Designing a nanobody against a helical face of Mediator complex subunit 10

This site on Mediator complex subunit 10 from Actinomycetota poses a problem of mixed chemistry. Leucines and isoleucines lie along the same helical stretch as an aspartate, an arginine and a lysine, so a binder has to meet greasy and charged surfaces side by side.

Target sequence, possibly a single domain: MSTSNEIAQLNQLLSDIKVLMGSLSILDTATLNKDQVSIATALDAINFRVSEINKIVSNLNLRNPTNLMELPINEIWNELSKPNPDTKVLHSLFDDQIDTVRKTALSEILTLSIE

Starting nanobody (VHH): QVQLQESGGGSVQAGGSLKLSCAASGRTSDIVLMGWFRQAPGQDREFVATIDDGGSTNYADSVKGRFTISRDNAKNTGYLQMNSLKPEDTAVYYCAALQLDRGLGGSAIAYWGQGTQVTVSS

Folding the sequences together gives this model.
Amino acid sequence: MSTSNEIAQLNQLLSDIKVLMGSLSILDTATLNKDQVSIATALDAINFRVSEINKIVSNLNLRNPTNLMELPINEIWNELSKPNPDTKVLHSLFDDQIDTVRKTALSEILTLSIE
Amino acid sequence: QVQLQESGGGSVQAGGSLKLSCAASGRTSDIVLMGWFRQAPGQDREFVATIDDGGSTNYADSVKGRFTISRDNAKNTGYLQMNSLKPEDTAVYYCAALQLDRGLGGSAIAYWGQGTQVTVSS
């Protein structure tokens, strides 16, 4: 078991969240511009990032069973599987719930840096 | 690199107040979380409070209502106002900070101060 490995996973999670929120901003712009190619590209990027985030969160929760992080993963995937995902719904799911995961990850990095 | 220096520790009687300061120096941009931990003799270091760069706070149950964390981002300084102090608050108090290495694209790296003693007499 490695505390430094867990910190590295938490930092990867923070990086993935940053990329996810950037992709959501790109989707917003592409939607306003009715740019179908950019919409599809942004949705693919969002799908990939959500999958990567979920893998890290699942691994961290298994290693630390204190139930530190929860994602509304079913709700996110249900929306992303629609032919035309609604950006307002995606923002509703991400703005509070992903931010909570980010704050939890920051606090956990600090706690683990003790030892 | 960030260096943290605590100040404001000392001795007080139970019921008294102290305000701790934690000054960050060096490359101090992108400090996304500041916090306070404490270690009493013979015990593990324990969480007291954190504050993020948006002002969101979190407290250990044992200090809620008595302690207030704050930060001044312009001065790169964190504060812990400790009111209604009890003998069980006696500990070395450590400041901690998380900084994103090389800005928003970097990893969060933790820095710790050397600690300041707080002693509360009955």

All structures and binding changes here are computed, and none has been checked by experiment. Numbering is sequential along each chain and follows no antibody scheme.

At the start, binder Leu33 (CDR1), Ala96 and Leu98 (CDR3) gather around target Leu110. Binder framework residues Phe37, Arg45 and Trp112 cover target Ile114, while the backbone of binder Ala108 hydrogen-bonds to target Asn11. Each variant is built on and compared with the working design, meaning the best so far.

The first mutation is p.Asp52Thr in CDR2, where the aspartate only grazes target Arg102 and Lys103. The prediction is favorable, and Thr52 is carried forward. It packs against Lys103, and new hydrogen bonds link binder Thr50 to target Ser107, binder Ser56 to target Asp99, and the binder Thr57 backbone to Lys103. Removing a poorly paired charge probably lets the loop settle closer.

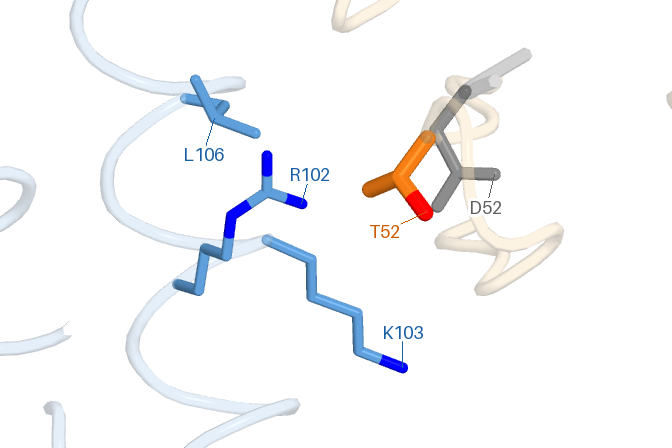
The p.Asp52Thr site, with the old side chain gray, the new one orange, and target Arg102, Lys103 and Leu106 blue. These views use one predicted model apiece and draw its polar contacts as dashes; some don't hold up in repeat predictions, and the text doesn't count them.

In p.Asp53Tyr + p.Thr57Asp, both in CDR2, the original aspartate forms a salt bridge with target Arg102 and the threonine's backbone bonds to target Lys103. Against the target, the pair makes for a far worse predicted binder. No reliable bound arrangement emerges. Losing the charge pair is a plausible cause, though the added aspartate could also contribute.

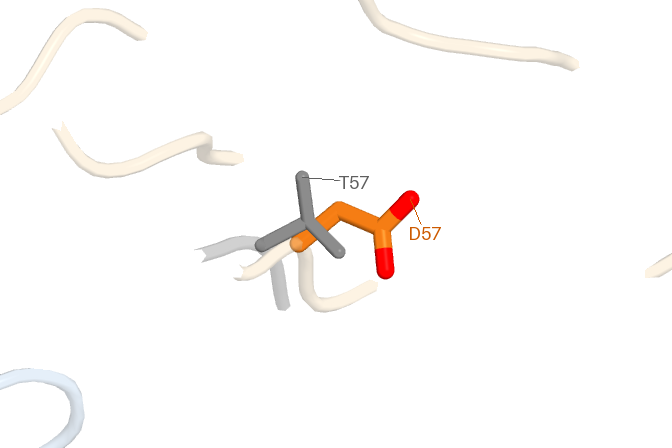
The p.Thr57Asp site, with no target residue near enough to draw.

Next is p.Ala110Val in CDR3, where the alanine lightly brushes target Leu110 and Ser113. The computed outcome is a loss of binding. Valine packs against both, and binder Val32 reaches target Leu106, but binder Trp112 loses its Ser113 hydrogen bond and its packing on Leu110. Binder Ala108 also lets go of target Asn11. The extra bulk seems to push its neighbours out of place.

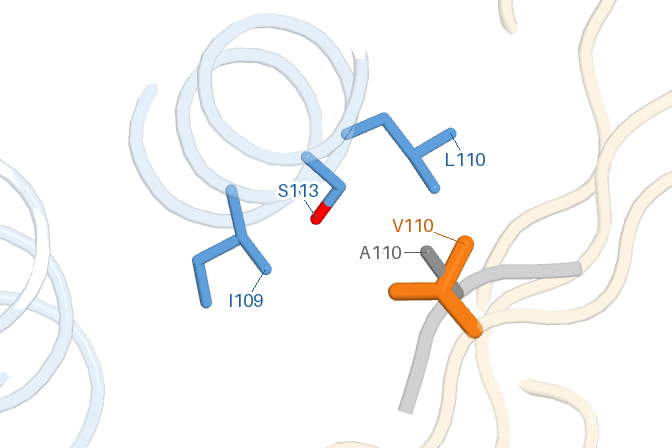
The p.Ala110Val site beside target Ile109, Leu110 and Ser113.

With p.Ala96Asp + p.Leu98Tyr, the mutations replace a CDR3 alanine resting on target Leu110 and a leucine spanning target Leu106, Ile109 and Leu110. The prediction is strongly unfavorable, with no dependable model of the complex. Burying a carboxylate against leucine is probably costly, and tyrosine may crowd the patch, but their effects cannot be separated.

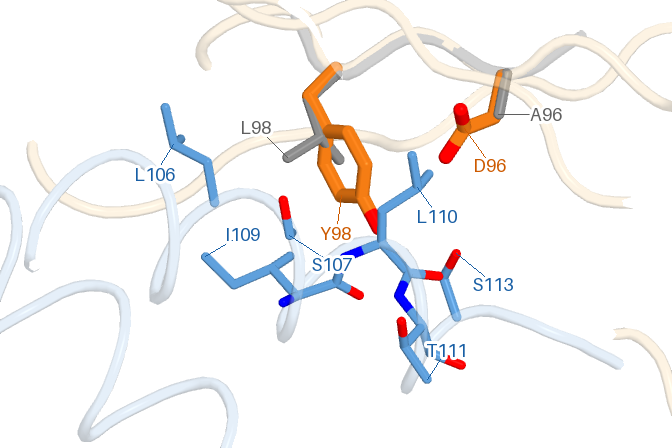
The p.Ala96Asp + p.Leu98Tyr variant laid onto the earlier pose, near target Leu106, Ile109 and Leu110.

The CDR3 mutation p.Ser107Val changes a binder serine that just reaches target Asn11. It makes for an essentially unchanged binder in the prediction, so serine stays. Valine's contact is equally faint, suggesting that this position buries little surface.

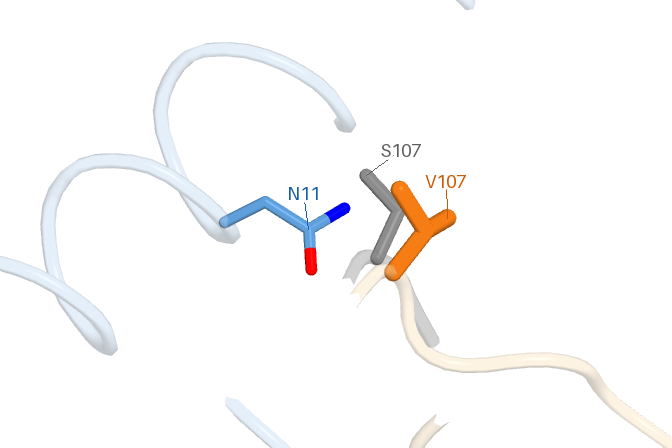
The p.Ser107Val site beside target Asn11.

Back in CDR2, p.Asp53Glu + p.Ser56Gly alters the salt-bridge partner of target Arg102 and the hydrogen-bond partner of target Asp99. The expected outcome is a loss of binding. Glu53 finds no lasting contact, Gly56 only skims target Lys103, and binder Trp112 slips off target Leu110. Keeping the charge does not keep the bridge here, perhaps because glutamate is too long or glycine loosens the loop.

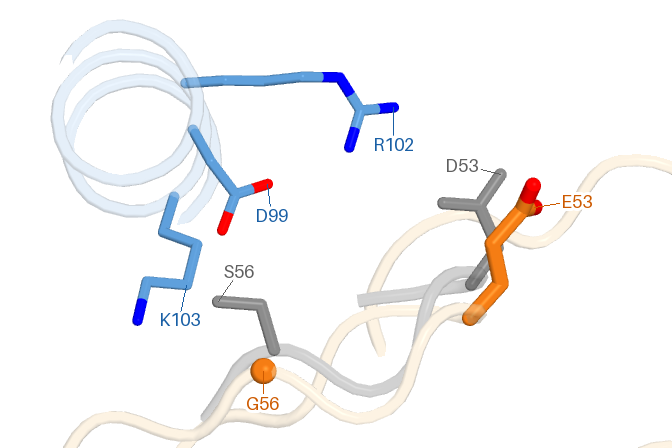
The p.Asp53Glu + p.Ser56Gly sites with target Asp99, Arg102 and Lys103.

With p.Ala110Phe, an aromatic ring replaces the CDR3 alanine at the edge of target Leu110 and Ser113. The computed effect is strongly unfavorable, and the nanobody cannot be placed with confidence. Taken with valine, this suggests a tight space where the penalty grows with side-chain size.

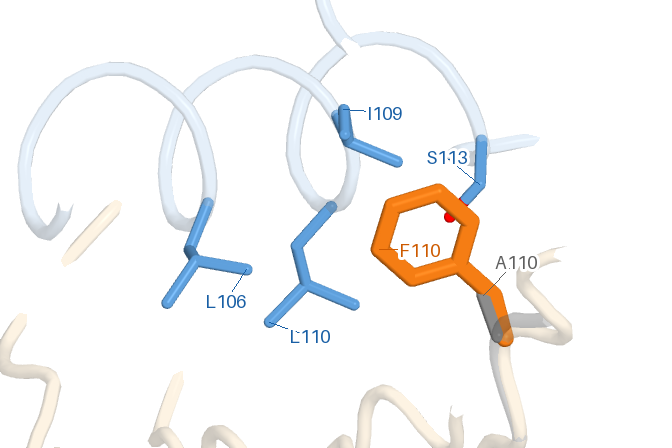
The p.Ala110Phe variant laid onto the earlier pose, near target Ile109, Leu110 and Ser113.

The mutation p.Gly106Ile adds a side chain at a CDR3 position with no consistent target contact. It makes for a binder of about the same predicted strength and is not kept. Isoleucine packs against target Leu14 and Ser15, and binder Val32 meets target Leu106. These contacts do not explain the lack of gain.

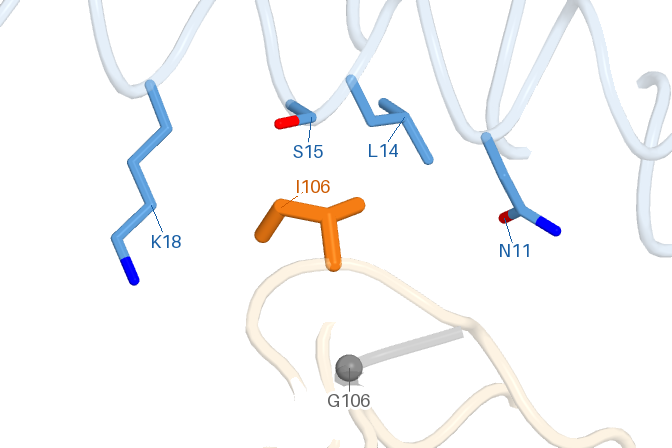
The p.Gly106Ile site with target Asn11, Leu14, Ser15 and Lys18.

In CDR1, p.Leu33Arg replaces a leucine lying against target Leu106 and Leu110. The modelled outcome is a large loss of binding, with no convincing complex. Arginine's long, charged side chain would probably have to shed water against leucines that offer no polar partner in return.

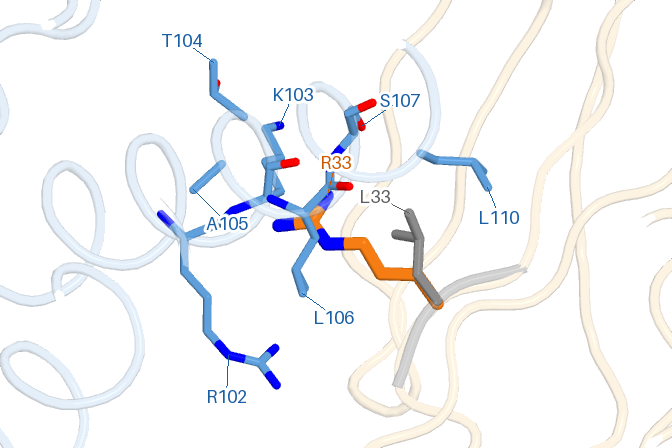
The p.Leu33Arg variant laid onto the earlier pose, near target Leu106, Ser107 and Leu110.

The CDR2 mutation p.Asn58Ile replaces an asparagine in marginal contact with target Ser107. The prediction is favorable, and Ile58 joins Thr52 in the working design. Isoleucine lies against target Lys103, and binder Val32 gains packing on target Leu106. Lysine has a long hydrocarbon stem beneath its charge, which likely suits a nonpolar neighbour.

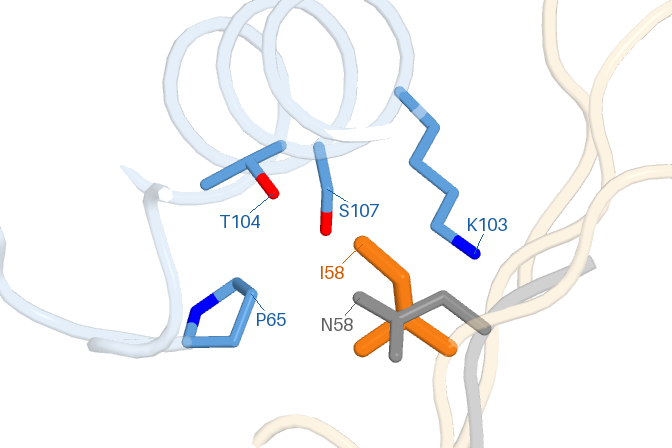
The p.Asn58Ile site with target Pro65, Lys103, Thr104 and Ser107.

In p.Leu98Arg + p.Ser107Thr, the old CDR3 leucine covers target Leu106, Ile109 and Leu110, while the serine hardly meets target Asn11. The pair makes for a much worse predicted binder, without a trustworthy bound pose. Arginine is the likelier culprit, since binder position 107 has already tolerated valine, which is shaped like threonine.

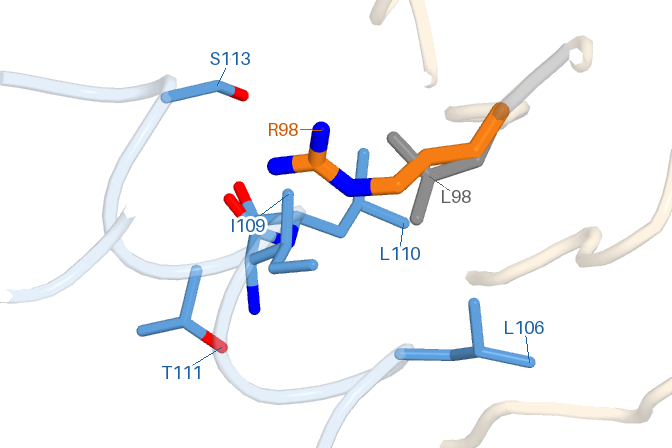
The p.Leu98Arg site, with the variant laid onto the earlier pose near target Leu106, Ile109 and Leu110.

Now p.Gly106Ile is tried with Ile58 present, the glycine still lacking a stable target contact. The computed outcome is no real change in binding, and glycine stays. This time isoleucine rests on target Ser15 alone. Such peripheral packing may be worth too little to matter.

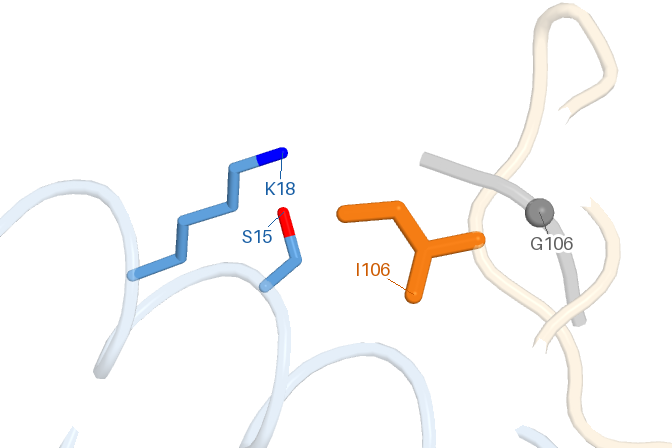
The p.Gly106Ile site with target Ser15 and Lys18.

The variant p.Thr52Glu + p.Ile58Val changes the CDR2 side chains that pack against target Lys103. The prediction is strongly unfavorable. Glu52 forms a salt bridge with target Arg102, but binder Asp53 loses its own, and Val58 holds no steady contact. Binder Ser56 and Val32 also release target Asp99 and Leu106, respectively. Glutamate may compete with Asp53 while valine falls short of the lysine, so the new salt bridge comes amid a disrupted network.

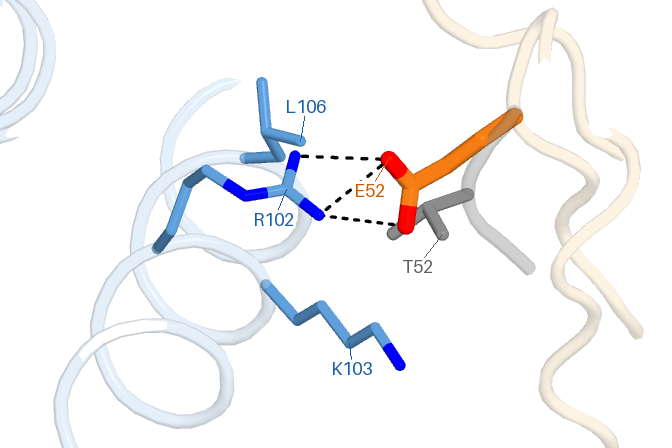
The p.Thr52Glu site with target Arg102, Lys103 and Leu106.

In p.Val32Asp + p.Leu98Arg, the CDR1 valine and CDR3 leucine share target Leu106, and the leucine also covers target Ile109 and Leu110. The pair makes for a far weaker binder in the modelling, which yields no credible complex. Both mutations bring charge to a nonpolar surface, and either could be responsible.

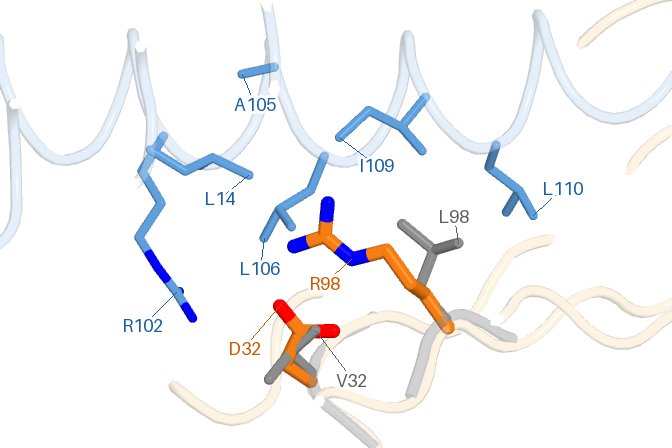
The p.Val32Asp + p.Leu98Arg variant laid onto the earlier pose, near target Leu106, Ile109 and Leu110.

On its own, p.Leu98Arg replaces that same leucine over target Leu106, Ile109 and Leu110. The predicted outcome is a large loss of binding, again with no reliable placement. Arg98 is therefore enough to account for both earlier pairs containing it, though that does not clear its partners. Its charge and length probably both suit this patch poorly.

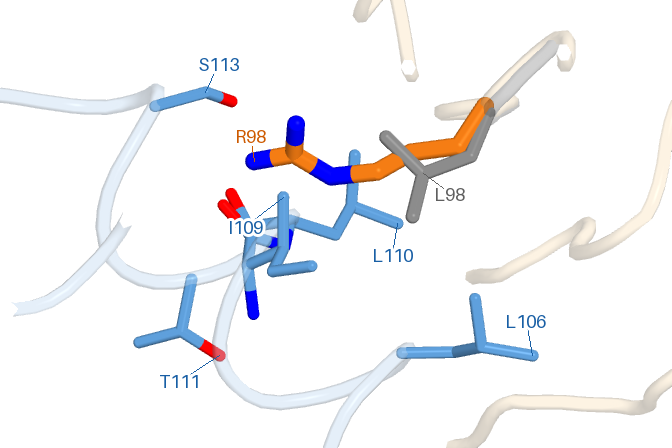
The p.Leu98Arg variant laid onto the earlier pose, near target Leu106, Ile109, Leu110 and Ser113.

In CDR2, p.Ile58Lys replaces the isoleucine lying along target Lys103. The computed effect is unfavorable. Lysine still packs there and also reaches target Thr104 and Ser107, so contact alone does not explain the result. Repulsion between the two lysines is a reasonable guess.

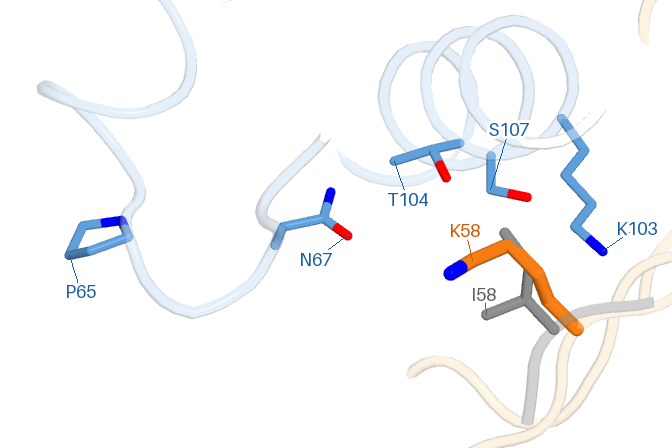
The p.Ile58Lys site with target Asn67, Lys103, Thr104 and Ser107.

The variant p.Leu33Ile + p.Leu98Ala changes the CDR1 and CDR3 leucines that share target Leu106 and Leu110, with Leu98 also touching target Ile109. The pair makes for a better predicted binder, and both mutations are kept. Ile33 retains its predecessor's contacts and adds target Ser107. Ala98 only grazes target Leu110, and binder Trp112 stops packing on that residue. Isoleucine may fit the helix better, or alanine may relieve crowding, but neither is tested alone.

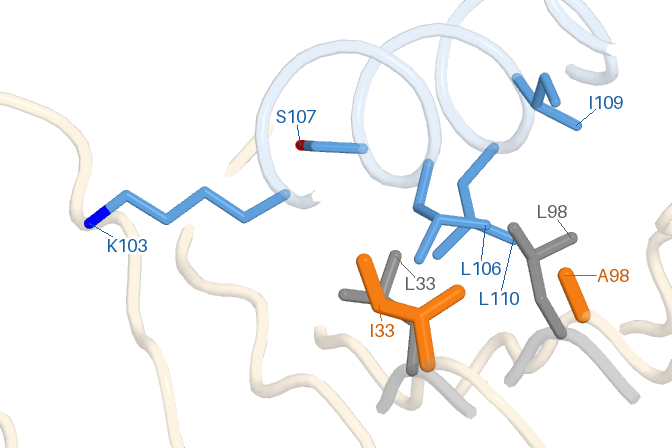
The p.Leu33Ile + p.Leu98Ala sites with target Leu106, Ser107, Ile109 and Leu110.

In p.Ser56Arg + p.Ser107Phe, the old CDR2 serine hydrogen-bonds to target Asp99 and the CDR3 serine brushes target Asn11. The expected outcome is a large loss of binding, and no well-defined complex results. Arginine could in principle pair with Asp99, but may be too long for the space serine fills. The bulky phenylalanine could also be at fault.

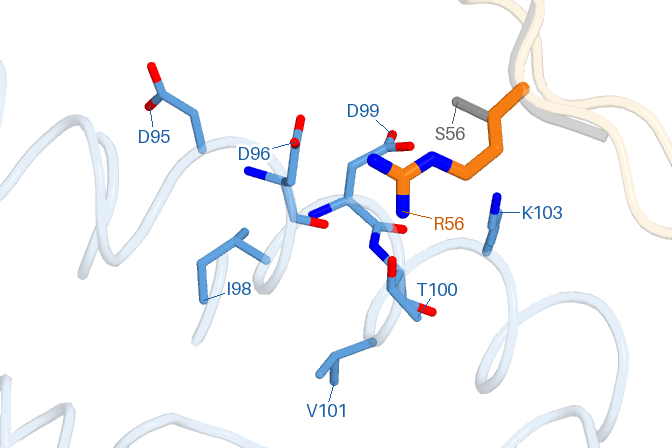
The p.Ser56Arg site, with the variant laid onto the earlier pose near target Asp96, Asp99 and Lys103.

The best design overall carries p.Leu33Ile + p.Asp52Thr + p.Asn58Ile + p.Leu98Ala. It has a confidently modelled interface and is predicted to bind far better than the starting nanobody.

Final sequence: QVQLQESGGGSVQAGGSLKLSCAASGRTSDIVIMGWFRQAPGQDREFVATITDGGSTIYADSVKGRFTISRDNAKNTGYLQMNSLKPEDTAVYYCAAAQLDRGLGGSAIAYWGQGTQVTVSS

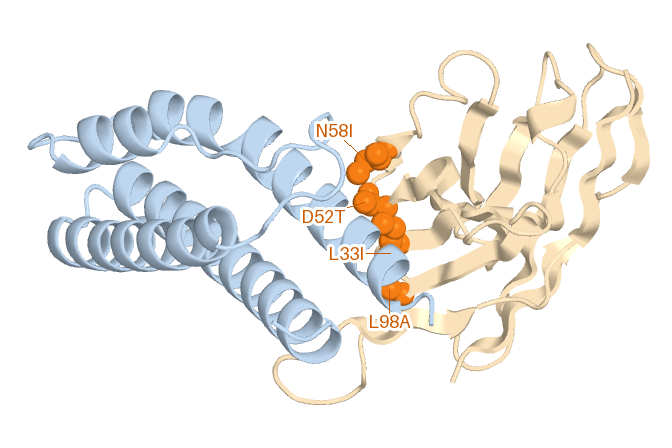
The whole final complex, with the target pale blue, the binder pale orange and side chains that differ from the start as orange spheres.

Over the target's hydrophobic stretch from Leu106 to Ile114, the predictions favor compact nonpolar loop residues: binder Val32, Ile33 and Ala96, with Ala98 favored in combination with Ile33. Binder Phe37, Arg45 and Trp112 cover target Ile114, and Trp112 hydrogen-bonds to target Ser113, although no variant tests these framework positions.

At the charged end, the predictions favor a closely fitted CDR2. Binder Thr52 and Ile58 provide uncharged packing against target Lys103, which also bonds to the binder Thr57 backbone. Short polar side chains do the rest, pairing binder Asp53 with target Arg102, binder Ser56 with target Asp99, and binder Thr50 with target Ser107.

Near target Asn11, the binder holds on through the Ala108 backbone, and isoleucine at binder 106 or valine at binder 107 brings no predicted gain. The predictions favor keeping binder 110 small and avoiding arginine at binder 33 or 98 and lysine at binder 58. Acids at binder 32, 57 and 96, and glutamate at 52, are also suspect, though they appear only in paired mutations. Above all, they favor close nonpolar packing that leaves the existing hydrogen bonds and salt bridge intact.